Engineer: What surface does this 84-residue minibinder cover on the target, a DUF5082 domain-containing protein from Lachnospiraceae?
Target: MSCRCGDIRRCRTDIRKIRAAITKMEGLRGIDSTIRSDLSSIGGDNSMYMTPFNIGNIAETESQMHREIELQTSNIISRLRDEIDYLNDELEDMRDEDYDYHHRDDD
Starting binder: MDNFIYLFYFIILFIIMLFLDVISGDFDSDSFDDVIDAIEEVKEEVESNDDGDGDGDYKRKILKYLEQLEPVLEILKDINDRQR

Here is the predicted structure of the unmutated complex.
Amino acid sequence: MSCRCGDIRRCRTDIRKIRAAITKMEGLRGIDSTIRSDLSSIGGDNSMYMTPFNIGNIAETESQMHREIELQTSNIISRLRDEIDYLNDELEDMRDEDYDYHHRDDD
Amino acid sequence: MDNFIYLFYFIILFIIMLFLDVISGDFDSDSFDDVIDAIEEVKEEVESNDDGDGDGDYKRKILKYLEQLEPVLEILKDINDRQR
């Protein structure tokens, strides 16, 4: 039976990577907002388009799609935060096991 | 010109929905590669329609969005491969 030192380091690396992913997702929210602004400025007519969501004018369909993207981005960030909480709990267990391994001789 | 705008909205939304499936644990490593390939195909489509910024900042911003989304998927793929 080996110590948990390697597992602990990998878990910390994963947590750091997920935090970086959350930061990137927050940046994507900003880019999406600027894309939406630019598309609104070129979509002049109330022309109808077929979409997978509904038949409507171009501005309404665009607004509906951006609402869905914003909602799902928030859900992704929330799920990534939940994964960090899970990994922190796992990390705590690993640290307890590693402590017991290294201090079993202290008796 | 405007037809690819709705294609990009649909593909971005589809990619985000697949991303959510990954986080919930229903997604395997080969499916990550398929999503990354789909993103690359969308990027090529935008680039082939780029006529030197005629109406153009949104095309560049769509490319920037996709370029930032790919590394997030690769991070999650690495974590998923480790956890299975």

Analyst: A mostly helical face, with hydrophobic residues such as Leu28, Ile35, Ile69 and Ile76 bordered by charged ones. The binder lays its first and third helices against it. All structures and outcomes here are computed, and none is measured in an assay.

Engineer: Is predicted binding preserved, improved or reduced by Pro71Glu?

Analyst: Improved, making this the current lead. Proline, in the binder's third helix, only rests against the target's Lys24. Glutamate forms a salt bridge with it, and probably suits the helix better too.

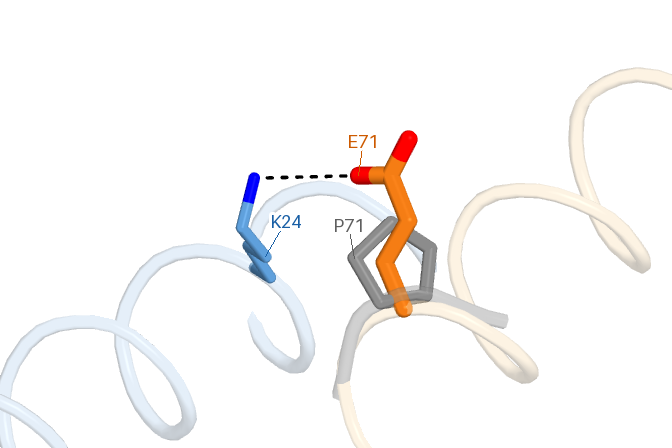
Pro71Glu beside the target's Lys24, with the old side chain gray, the new one orange and target residues blue. The close-ups each come from a single predicted structure, whose polar contacts are dashed; the text counts only contacts that most of the models share.

Engineer: Is Leu20Phe expected to be beneficial?

Analyst: No, it is inconsequential. Either side chain reaches from the first helix to the target's Asn75 and Ile76, so the ring seems to add little. Leucine stays.

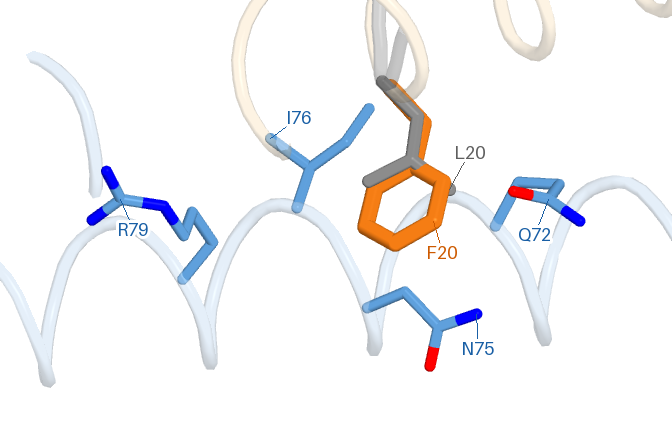
Leu20Phe with the target's Gln72, Asn75, Ile76 and Arg79.

Engineer: Does the binder hold on any differently with Ile79Tyr?

Analyst: Yes, its modelled hold is better, and this becomes the current lead. Isoleucine, late in the third helix, touches the target's Asp14, Lys17 and Ile18. Tyrosine gives up Lys17 but reaches Leu87 and hydrogen-bonds to Glu83. A ring with a polar tip plausibly suits this mixed patch.

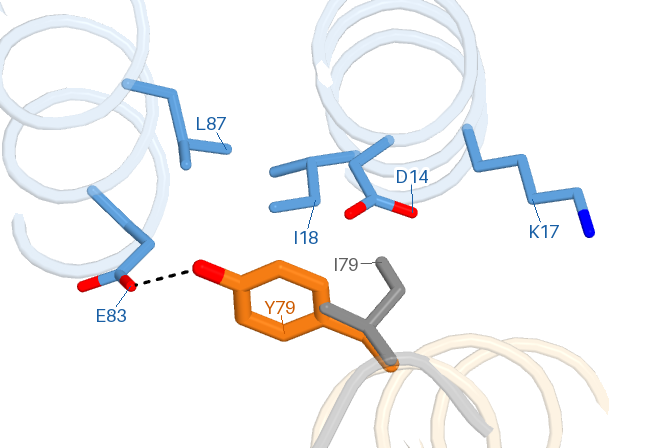
Ile79Tyr with the target's Asp14, Lys17, Ile18, Glu83 and Leu87.

Engineer: Does Tyr79Gln make a better binder than the current lead?

Analyst: No, a far poorer one, as predicted here. Glutamine keeps the target's Asp14 and Ile18 but loses Glu83 and Leu87, suggesting that the ring's reach matters. Backbone hydrogen bonds to the target's Arg79 also disappear.

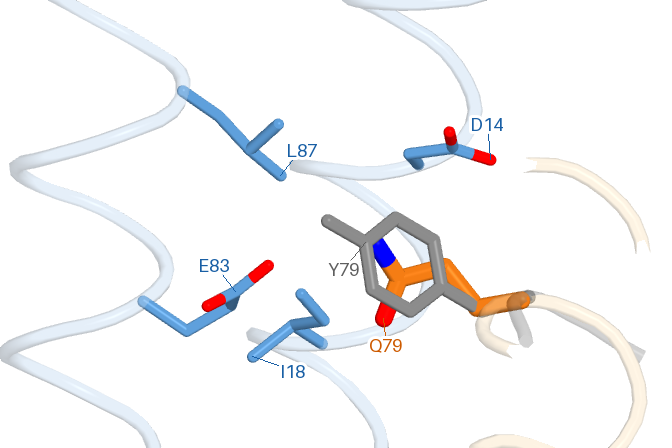
Tyr79Gln with the target's Asp14, Ile18, Glu83 and Leu87.

Engineer: Does Ser24Pro tend to improve or spoil binding?

Analyst: It is predicted to spoil it. Proline presses on the target's Arg79, which serine only grazes, but the binder's Gly25 loses its backbone hydrogen bond to that arginine. Proline may distort the end of the first helix.

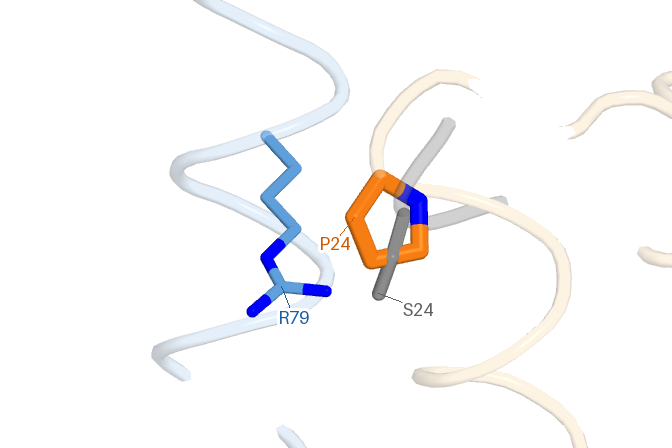
Ser24Pro beside the target's Arg79.

Engineer: Has binding improved with Tyr9Asn + Leu20Ala + Ile23Glu + Asp57Ser?

Analyst: No, computed binding has declined. Asn9 largely gives up tyrosine's packing on the target's Leu39, Glu62, Met65 and Ile69, while Ala20 and Glu23 withdraw from Ile76. Ser57 removes a like charge near the target's Asp38. Lost packing may outweigh that relief, but no single substitution can be blamed.

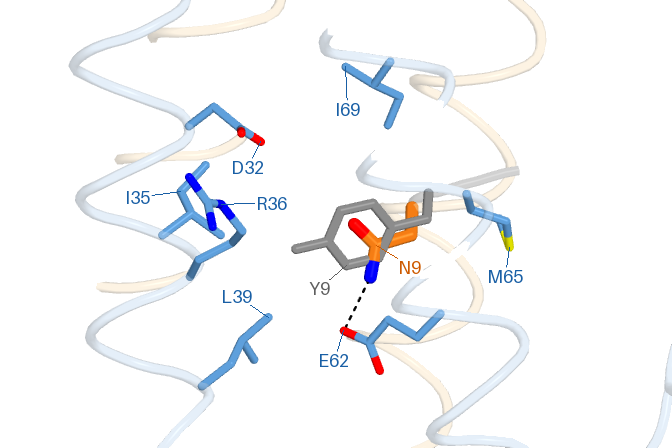
Tyr9Asn with target residues including Leu39, Glu62, Met65 and Ile69.

Engineer: Where does Phe8Ile + Tyr9Asn + Leu20Glu + Gln68Asp leave predicted binding?

Analyst: Preserved, and the current lead stands. Position 8 loses the target's Ile35 and Asn9 makes only faint contact, but Glu20 still lies against Asn75 and Ile76, and Asp68 forms a salt bridge with Lys24. Gains and losses may cancel.

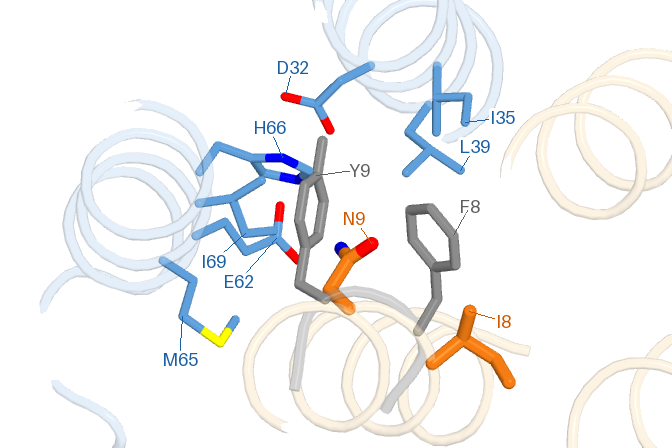
Tyr9Asn and Phe8Ile with target residues including Ile35, Leu39, Met65 and Ile69.

Engineer: Is Gln68Asp beneficial on its own?

Analyst: No, it makes little computed difference. Glutamine hydrogen-bonds to the backbone of the target's Lys24 and packs against Leu28. Aspartate only brushes them, this time without a salt bridge. Glutamine stays, though its bond appears dispensable.

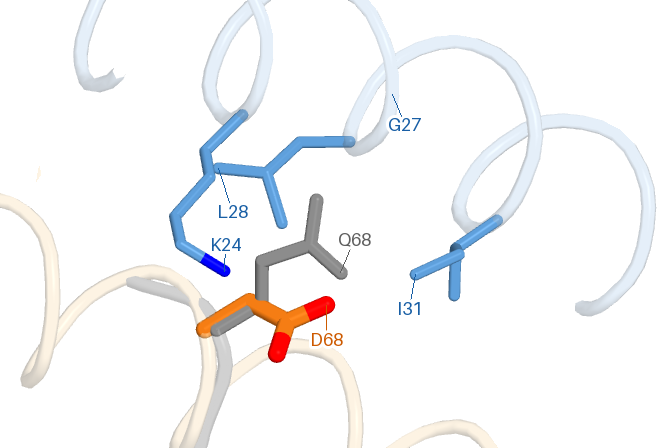
Gln68Asp with the target's Lys24, Gly27, Leu28 and Ile31.

Engineer: If we swap in Tyr58Leu, does the hold change?

Analyst: Yes, it is predicted to hold on better, and this is now the current lead. The third-helix contact moves from the target's Ile42 to Ile35, where a compact aliphatic side chain may fit more snugly. The binder's Tyr9 also gains a hydrogen bond to the target's Asp32.

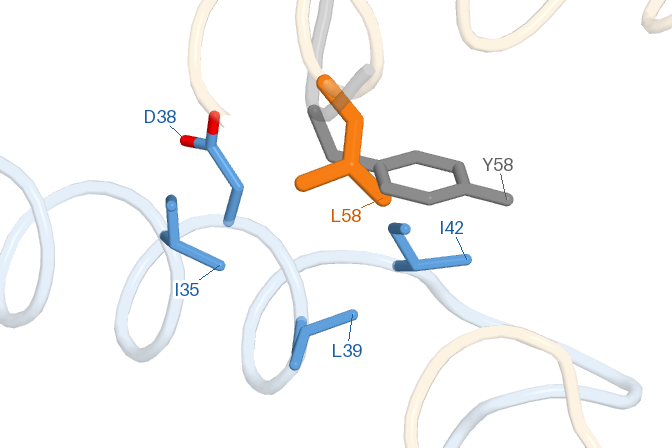
Tyr58Leu with the target's Ile35, Asp38, Leu39 and Ile42.

Engineer: Is the Gln83Asn version a better binder?

Analyst: No, the two are modelled as on a par. Glutamine, near the binder's end, only skims the target's Asp14, and asparagine has no lasting contact, so there seems little to lose. It is not carried forward.

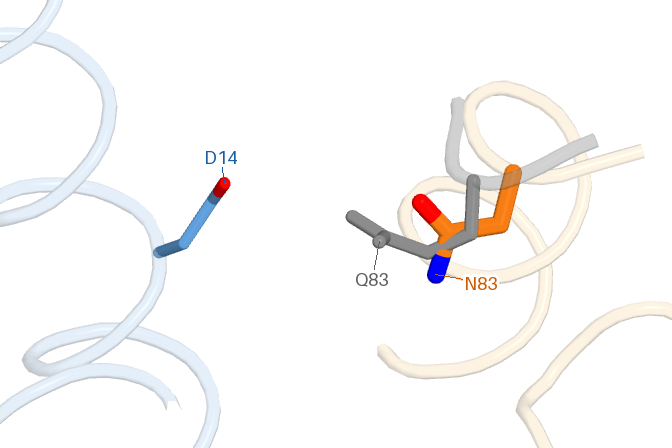
Gln83Asn near the target's Asp14.

Engineer: Does Tyr6His + Phe8Tyr + Tyr65Arg + Arg82Lys help or harm binding?

Analyst: It does severe harm to predicted binding. His6 trades the target's Ile58 for Met50 and hydrogen-bonds to Glu62, position 8 stays out of contact, and Lys82 keeps the salt bridge to Asp14. Arg65 loses the target's Ile31 while bonding to Asp32 and Thr73. Putting a charge beside hydrophobic Leu28 could be costly, but it is not tested alone.

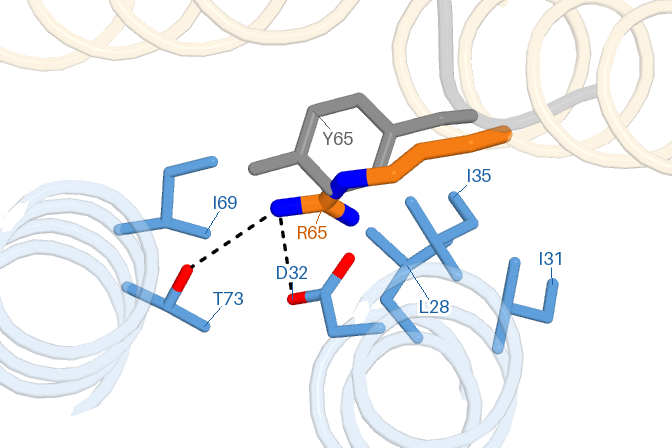
Tyr65Arg with target residues including Leu28, Ile31, Asp32 and Thr73.

Engineer: Compared with the current lead, has Ile12Ala improved binding?

Analyst: No, predicted binding has declined. Both residues make only glancing contact with the target's Ile69, so the contacts do not explain it.

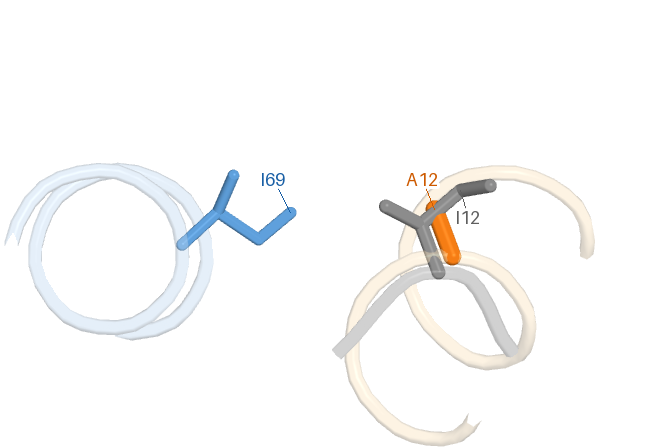
Ile12Ala near the target's Ile69.

Engineer: What does Phe27Tyr do to binding?

Analyst: It reduces it in the prediction. This loop phenylalanine lies against the target's Arg79 and Glu83, whereas tyrosine makes no stable contact, and the binder's Gly25 loses its bond to Arg79. The added hydroxyl may be hard to accommodate.

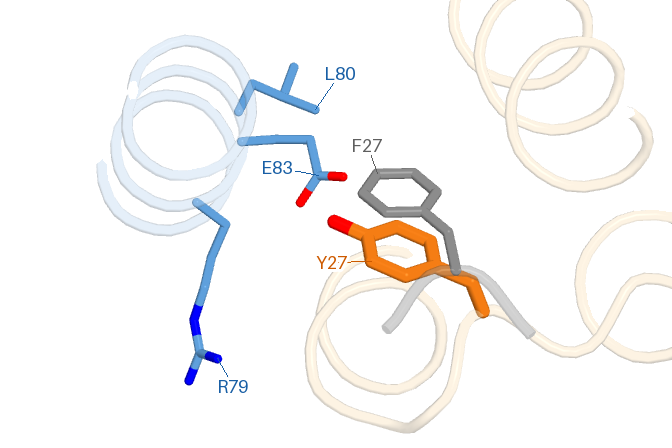
Phe27Tyr with the target's Arg79, Leu80 and Glu83.

Engineer: Can Tyr79Arg be regarded as beneficial?

Analyst: No, it is predicted to be highly detrimental. Arginine forms salt bridges with the target's Asp14 and Glu83 but loses Leu87. Taken with the isoleucine and glutamine variants, this suggests the site values broad hydrophobic packing over matched charges.

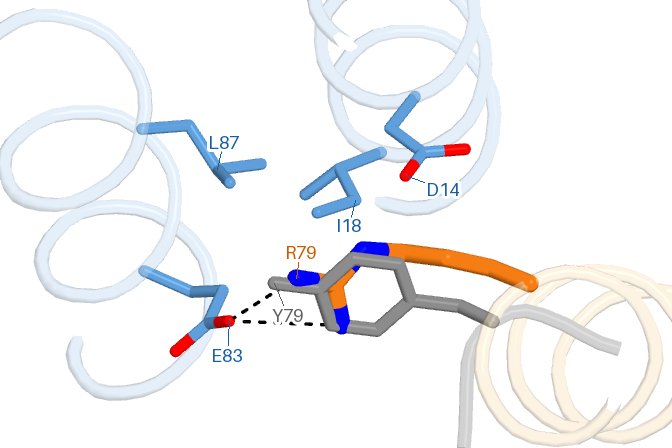
Tyr79Arg with the target's Asp14, Ile18, Glu83 and Leu87.

Engineer: Does Phe8Ile + Ile12Ala + Ile15Leu + Gln83Asn alter the hold?

Analyst: Yes, the computed hold is better, giving a new current lead. Positions 8, 12 and 15 now have no steady target contact, and Asn83 just grazes Asp14. Elsewhere, the binder's Tyr6 gains the target's Ile42 and a hydrogen bond to Glu62, and its Phe10 gains Ile58, so the first helix may sit differently. Alone, Ile12Ala is unfavorable and Gln83Asn neutral, and no single substitution earns the credit.

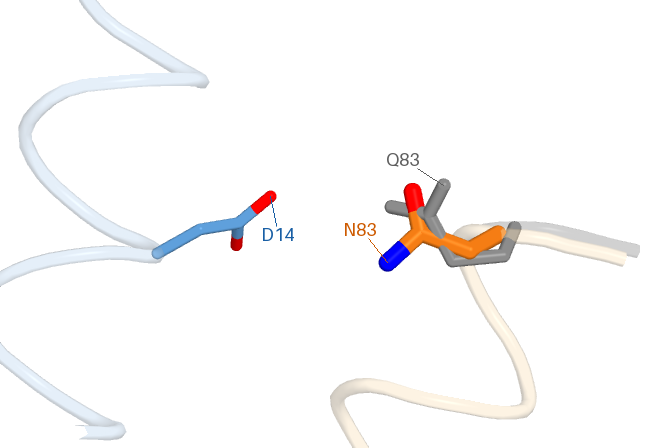
Gln83Asn near the target's Asp14.

Engineer: Is the Ile23Glu candidate a better binder?

Analyst: No, its predicted binding is far poorer. Isoleucine packs against the target's Ile76, while glutamate only brushes Arg79. The binder shifts, and its Tyr6 loses the target's Ile58 and Glu62. Position 23 probably serves as a hydrophobic anchor.

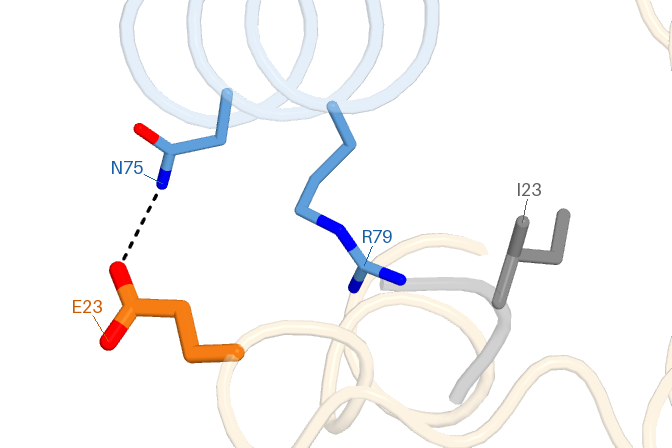
Ile23Glu with the target's Asn75 and Arg79, the old binder laid onto the new pose.

Engineer: Which design is best overall?

Analyst: The one carrying Phe8Ile + Ile12Ala + Ile15Leu + Tyr58Leu + Pro71Glu + Ile79Tyr + Gln83Asn. It is predicted to bind far better than the start, with a confidently modelled interface.
Final binder: MDNFIYLIYFIALFLIMLFLDVISGDFDSDSFDDVIDAIEEVKEEVESNDDGDGDGDLKRKILKYLEQLEEVLEILKDYNDRNR

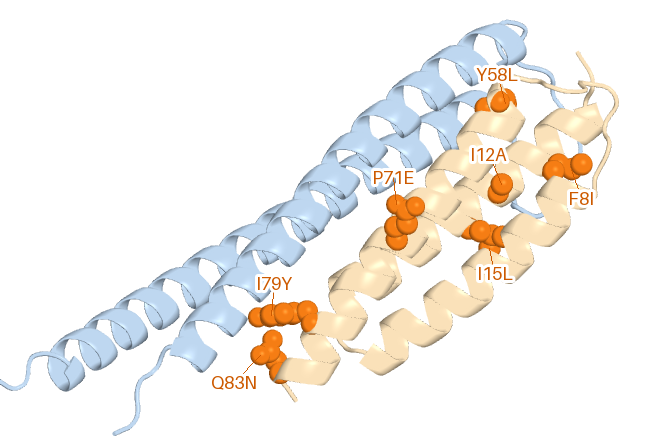
The final complex, with the target pale blue, the binder pale orange and side chains that differ from the start as orange spheres.

Engineer: What does this target want from a binder?

Analyst: The predictions favor hydrophobic packing with polar partners at its edges. On the binder's third helix, that means leucine at 58 against the target's Ile35 and Leu39, glutamate at 71 for Lys24, and tyrosine at 79 spanning Ile18, Glu83 and Leu87. The binder's Tyr65 covers the target's Leu28 and Ile31. Its Tyr6, Phe10, Leu13 and Met17 line the opposite side, though none of these five is tested alone.

The predictions also favor keeping the binder's Ile23 on the target's Ile76 and its Phe27 on Arg79, while binder positions 20, 68 and 83 tolerate some change. They disfavor glutamate at 23, proline at 24, tyrosine at 27, and glutamine or arginine at 79, even where the arginine brings new salt bridges.